# Editing a minibinder against a halobacterial RICIN domain

The binder covers a surface of loops and strands on a RICIN domain-containing protein from Halobacteria, where tryptophans and a tyrosine lie among acidic side chains. Nothing here comes from an assay: all structures and effects on binding are model predictions.

Target: MSEGTYRLTNANSGKFLEVANADTSDGANVRQYADTGHPCQEWDVSANGDGTYTFTNANSGKFLEVAGAGTSDGDNVRQYADTGSPCQDWIVLDNGDGTVSLENANSGKVAEVYEASTADGANVVQWSSNGGAWQRWNLQQI

Starting binder, 92 residues: QENLTENQIMSILLHALPYVKEFTGVEVLSKDEQDRVVAALAENPEKAHELKALKDQLKENFDNIDDPAANEQFKVVMQQFIDLVQEALALQ

Modelled complex:
């Protein structure tokens, strides 16, 4: 995966991965939402050099993470300051269909839109991989 | 009750099935049967919402499966889940 700034859309809903309400605080929620054009829907992707990547929100500079280094199905995905924890490191899996899945390096679970919702504001969580479109993301480098 | 989409129903089903497989050691639905359950439940919002509630209960009790009360409740909910998906298969 090339380093750079990306917009990510969920393959099921077509909606963008964003930090809710352009919030810049630690713990602010990550969700899907319709295209707003706002930098809270933009992610700076950096290679760690070990096959993992960090995703930092272009608005806040904070890292995409699984809250509390959780390893369970349904644990929340949010932004947080750099902690050095592997819960902030992601493996970008090529699905072979033009989409990727985002596997959390700590848990081995993938980022999904909860229960395949198509709604604005629907939550993003980690869950065991099941191949569904709601666990797949289109990348658009900007 | 609002209709859930087929993808929503499939997501709920795919959330629940691994807990049942882990507990019983068997796959209770083939891929074809999963598609049939989803199609049937897309036409039946009440049953689709029941599936969602059962999935939530399966996860909750599975997260505490070493507690004897949660273990017993998991078995009860699992049987209700199996009955629901078999009923949905019979509609197809």

The binder touches the target through helices 1 and 3. Each candidate is made from the current lead, initially this starting design, and compared with it. All edits are to the binder.

## S11I/K52D/K59F

Is this candidate predicted to bind less well than the current lead?

Result: Yes, far less well, with no reliable pose. In helix 1, S11 hydrogen-bonds to target W134, which isoleucine's side chain cannot do. In helix 3, K52D turns a salt bridge with target E115 into likely repulsion, and K59F gives up a hydrogen bond to target D73's backbone.

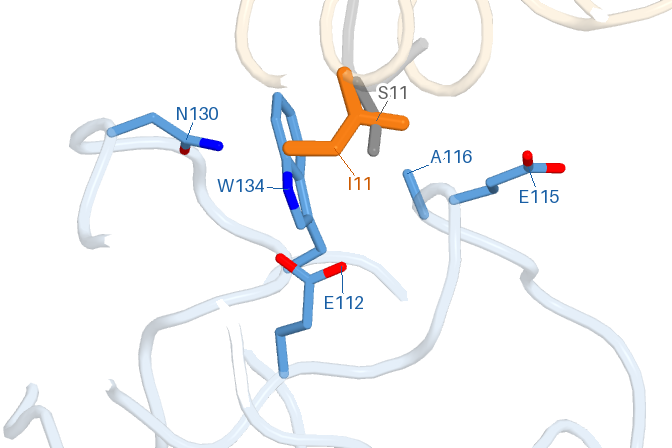
S11I laid onto the earlier pose near E115 and W134, with the old side chain gray, the new orange and target residues blue. In every panel, a dashed line is a polar contact in that particular model; the text counts only contacts that most of the models share.

## Q8S/M10R/E43G

Does this candidate gain or lose predicted affinity?

Result: It gains, becoming the current lead. In helix 1, Q8 rests against target A116, whereas the shorter serine hydrogen-bonds to the backbone of E115 and A116, a plausible source of the gain. R10 lies against target W134 as methionine did, and loop position 43 stays off the interface. Binder Y19 and K59 lose their contacts with target D73.

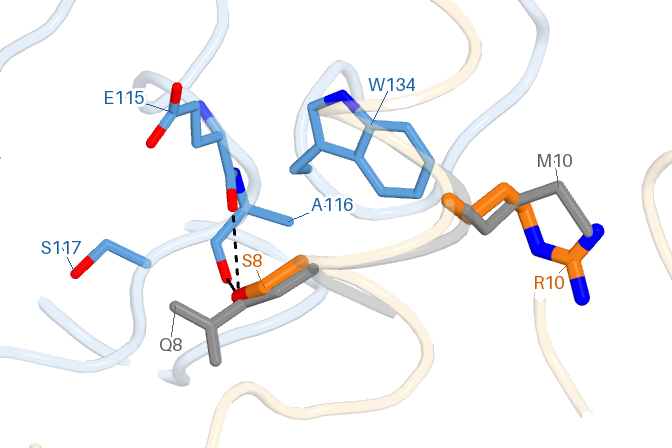
Q8S/M10R with target E115, A116 and W134.

## I12F/L14F/K55A

Is this bad news for predicted binding?

Result: Yes, very: the complex becomes uncertain. In helix 1, I12 touches target E115, while L14 meets N130 and W134; phenylalanines may crowd both spots. Alanine also removes K55's salt bridge to target E115 and hydrogen bond to Y114.

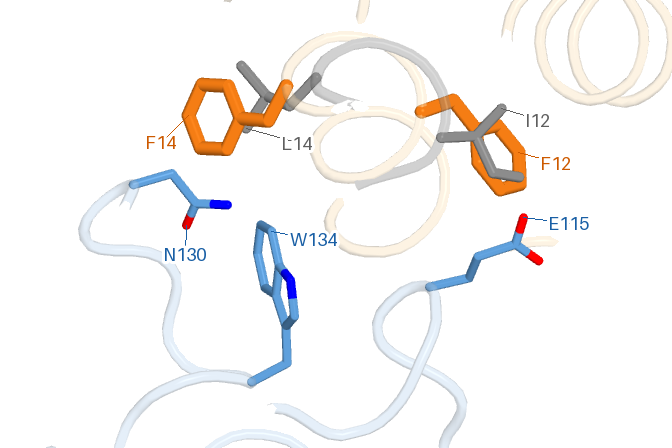
L14F/I12F with target E115, N130 and W134.

## N7M/R10Y/S11A/L14Q

Should this count as a predicted gain of binding?

Result: No, as a large loss, without a dependable pose. All these helix 1 positions touch target W134, so its surroundings change at once. Methionine also cannot reproduce N7's hydrogen bond to target N12.

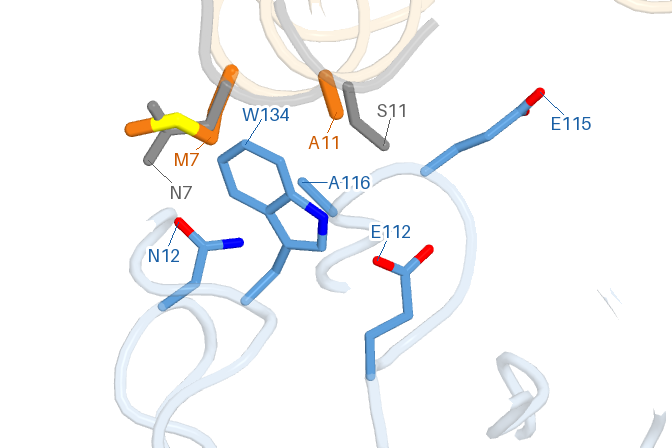
S11A/N7M with target N12, E115 and W134.

## N7L/S11R

Might this candidate be expected to bind more poorly?

Result: Yes, much more poorly, and its placement is unresolved. Leucine lacks N7's hydrogen-bonding amide. Arginine could suit an acidic surface, but may not fit where little S11 sits against target E115 and W134.

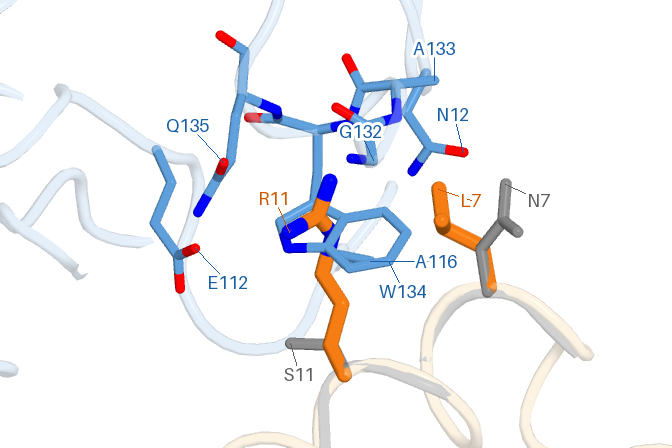
S11R/N7L laid onto the earlier pose near target N12, E112 and W134.

## E2V/S8Q/L14N/E50K

Does the model have this candidate binding less well?

Result: Yes, by far, with no convincing pose. Restoring glutamine probably forfeits S8's bonds to the target backbone, and asparagine offers target W134 less nonpolar surface than L14. E2, in a loop, and E50, in helix 3, have no lasting target contacts to lose.

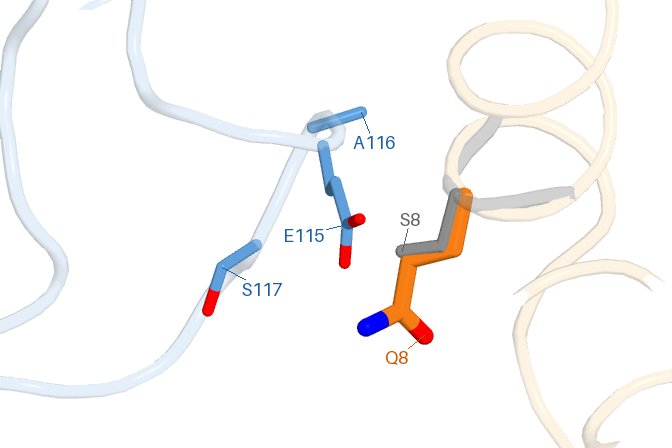
S8Q with target E115, A116 and S117.

## R10H/K55E/D56S

Does predicted affinity rise or fall?

Result: It falls steeply, leaving the pose in doubt. K55E puts a negative charge where lysine pairs with target E115. Any relief from removing D56, an acid near E115, apparently cannot offset this or the shortening of R10 beside target W134.

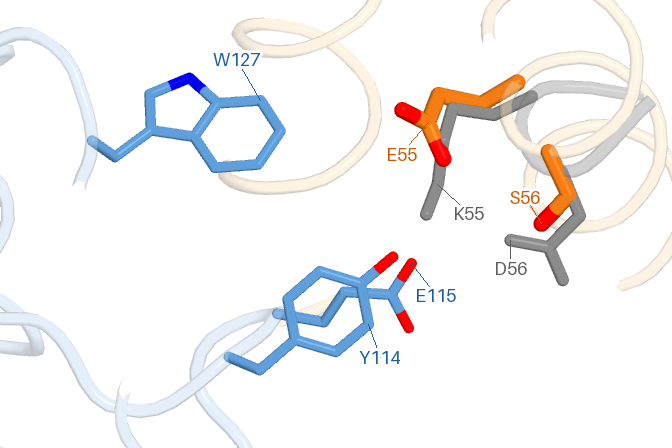
K55E/D56S with target Y114, E115 and W127.

## N7G/I12P/K55I

Do these edits spell trouble for modelled binding?

Result: Yes, serious trouble, and no trustworthy complex emerges. Glycine and proline tend to destabilize helices, here at positions touching target N12, W134 and E115. Isoleucine cannot make K55's salt bridge.

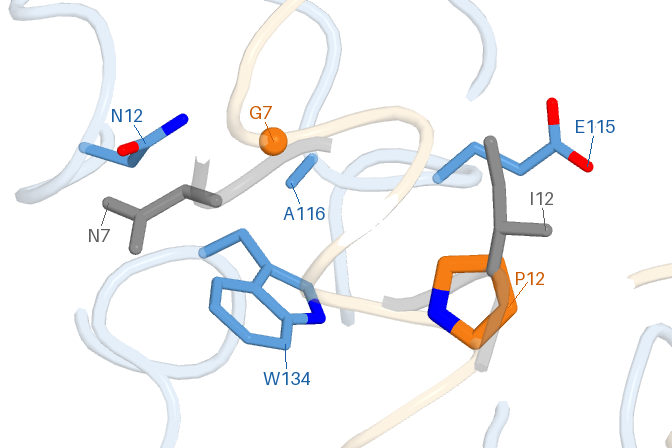
N7G/I12P with target N12, E115 and W134.

## N7L/L14D

Is this a gain-of-binding candidate in the prediction?

Result: No, it loses heavily and lacks a settled pose. Leucine gives up N7's hydrogen bond to target N12, while aspartate puts a charge where L14 covers target W134, probably a costly exchange.

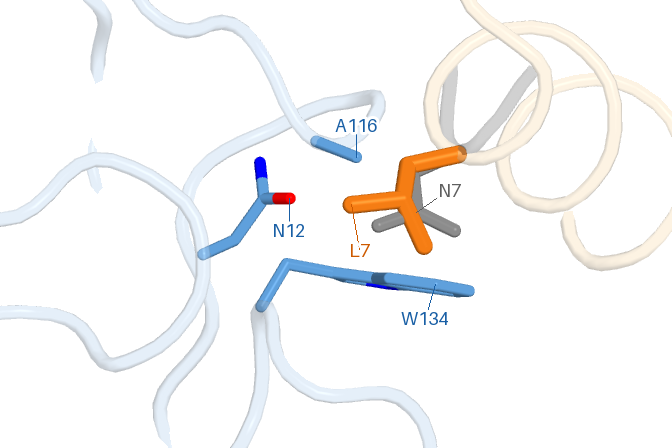
N7L laid onto the earlier pose near target N12, A116 and W134.

## N7T/S11F/I12L/D56S

Should we expect poorer binding here?

Result: Yes, far poorer, with the pose undetermined. Threonine may be too short to reach target N12 as N7 does, and phenylalanine too bulky for S11's place beside target W134. The milder I12L and D56S, both by target E115, cannot be judged separately.

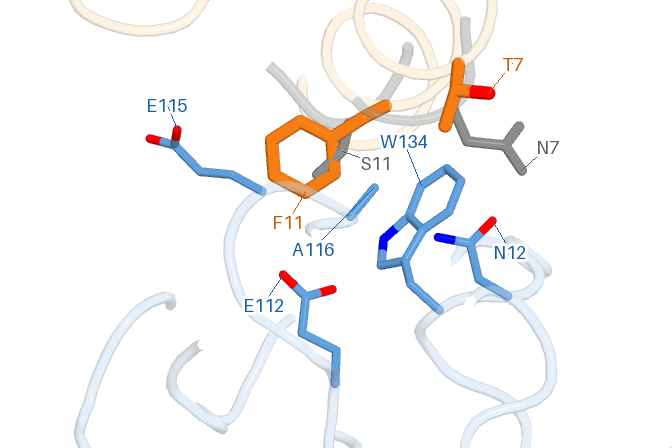
S11F/N7T with target N12, E115 and W134.

## S8A/L14H/K52L/D56E

Is this candidate modelled to bind less well than the current lead?

Result: Yes, much less well, without a credible pose. It removes S8's hydrogen-bonding hydroxyl and K52's salt bridge to target E115, while keeping an acid at 56. A polar ring also replaces L14 against target N130 and W134.

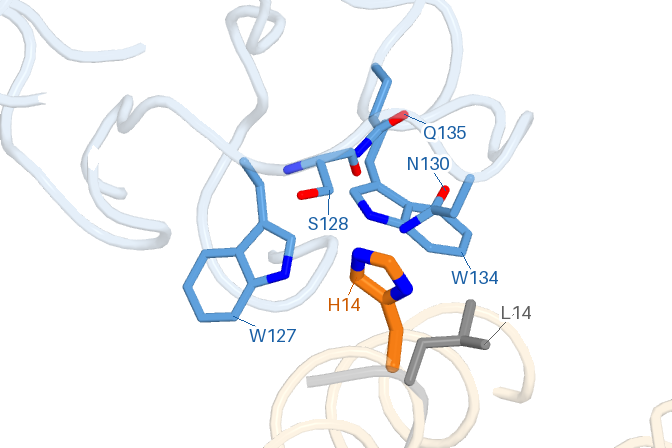
L14H laid onto the earlier pose near target W127, N130 and W134.

## N7D/S8Q

Is affinity predicted to be gained or lost?

Result: Lost, by a wide margin, and the pose is unclear. Aspartate keeps N7's shape beside target N12 and W134 but adds charge and cannot donate a side-chain hydrogen bond. The starting design accommodates Q8, which casts suspicion on N7D without isolating it.

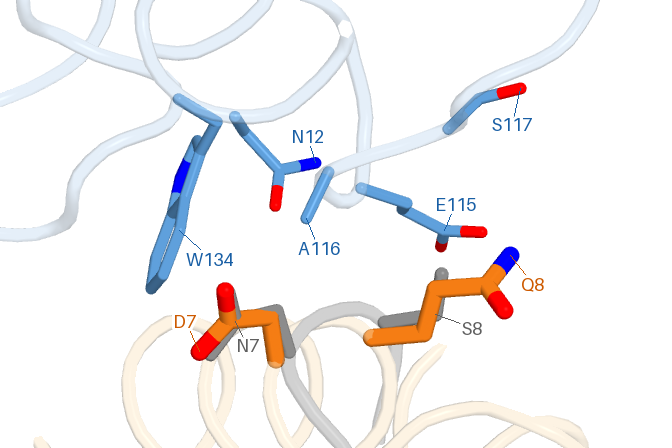
N7D/S8Q with target N12, E115, A116 and W134.

## P18D/K52H

Is this bad news for computed binding?

Result: No, good news, and it becomes the current lead. P18 has no persistent target contact, while aspartate hydrogen-bonds to target W127 despite nearby acidic D73; removing proline may also steady helix 1. H52 trades lysine's salt bridge for a hydrogen bond and close packing with target E115. Binder Y19 now touches W127, and H15 loses contact with E115. Either edit could drive the gain.

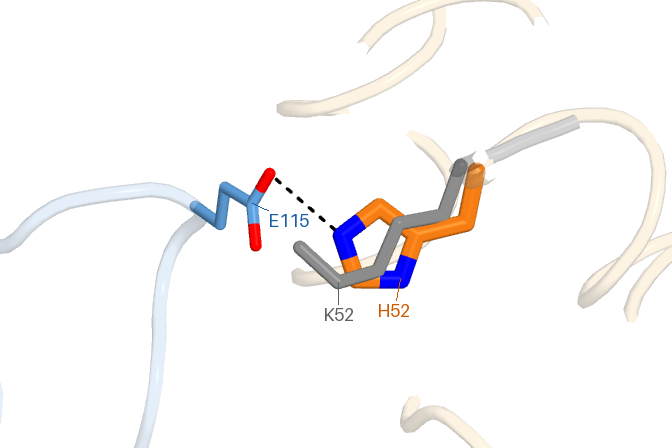
K52H with target E115.

## S11L/L14Y

Should this be considered a predicted gain?

Result: No, binding drops sharply, with no reliable placement. Both edits enlarge side chains already touching target W134, which may push helix 1 away.

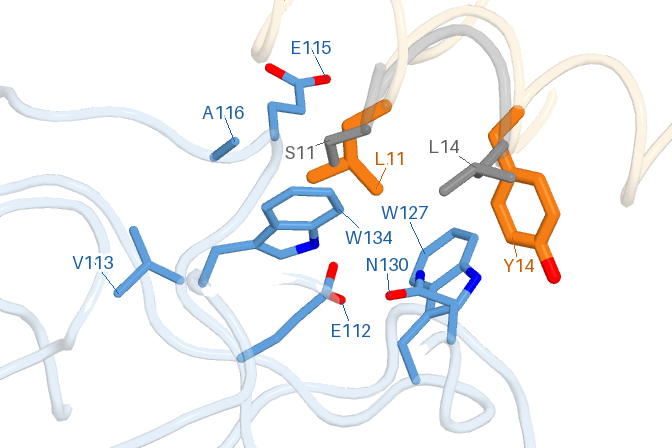
S11L/L14Y with target E115, N130 and W134.

## Y19M/D56E

Might this candidate be expected to bind more poorly?

Result: No, binding should be similar, and the current lead stays. Methionine loses Y19's contact with target W127. The longer E56 hydrogen-bonds to target Y114 but remains near acidic E115, while binder K59 regains its bond to D73's backbone and touches W127. These changes may cancel.

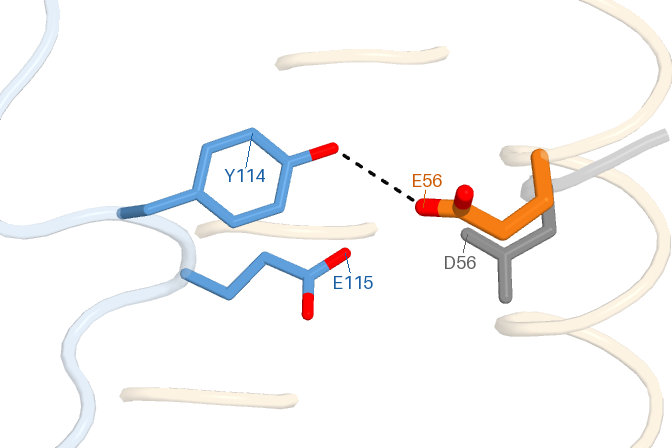
D56E with target Y114 and E115.

## N7M/S11Y/H15R

Is this candidate predicted to bind less well?

Result: Yes, far less well, and the complex is uncertain. In helix 1, H15 hydrogen-bonds to target E112 and nestles against Y114 and W127, a fit that arginine may not match. N7's amide and S11's small size are lost too.

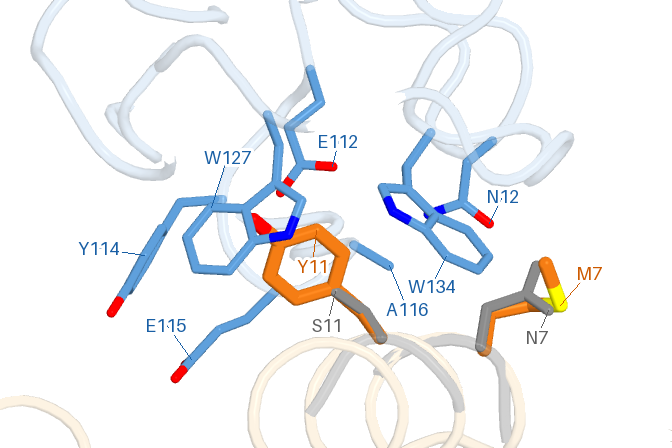
S11Y/N7M laid onto the earlier pose near target N12, E112 and W134.

## E2M/E6R/N61L/L84F

Does this candidate gain or lose predicted affinity?

Result: It gains and becomes the current lead. These positions, in a loop and helices 1, 3 and 4 respectively, make no sustained target contact before or after, so contacts do not explain the gain. Less negative charge facing an acidic target is one possibility.

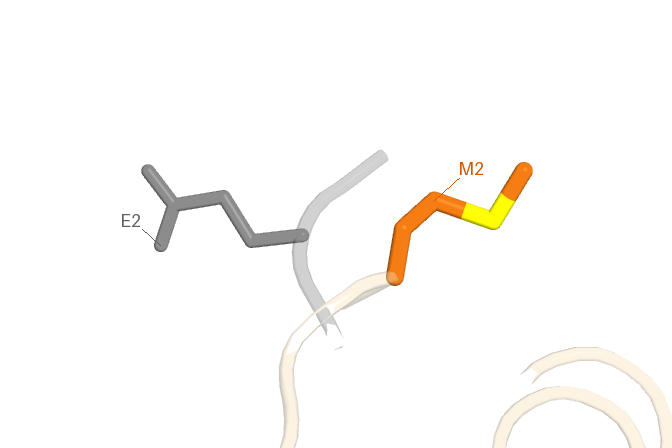
E2M, with no target residue close enough to be drawn.

## What the predictions favor

The best design carries Q8S/M10R/E43G, P18D/K52H and E2M/E6R/N61L/L84F. It is predicted to bind far better than the start, with a confidently modelled interface.

Final binder: QMNLTRNSIRSILLHALDYVKEFTGVEVLSKDEQDRVVAALAGNPEKAHELHALKDQLKELFDNIDDPAANEQFKVVMQQFIDFVQEALALQ

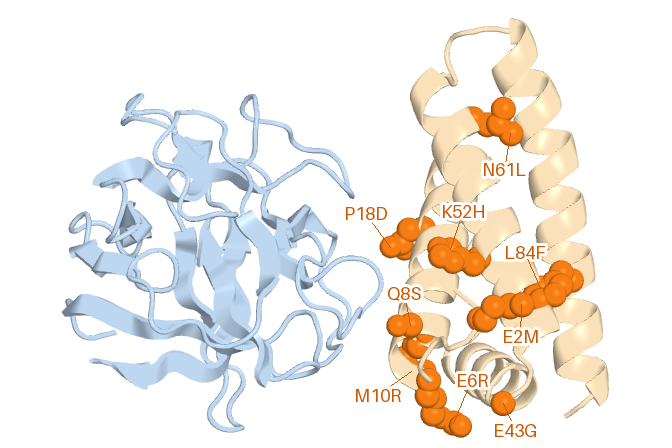
The final complex, target pale blue and binder pale orange, with side chains that differ from the start as orange spheres.

The predictions favor a helix 1 fitted around target W134: an amide at binder position 7 that also bonds to target N12, a long side chain at 10, a small serine at 11 and leucine at 14. Serine at 8 reaches the target backbone, I12 rests against E115, H15 engages E112, Y114 and W127, and D18 bonds to W127. From helix 3, target E115 is served by a positive charge at 55 and a hydrogen-bonding partner at 52. Positions 19 and 56 look more tolerant.

The predictions argue against bulk at 11, acids at 52 or 55, helix breakers in helix 1, and replacing N7 or L14. Every candidate altering N7, S11, L14 or K55 fares far worse, though always with accompanying edits, so each residue's importance remains an inference.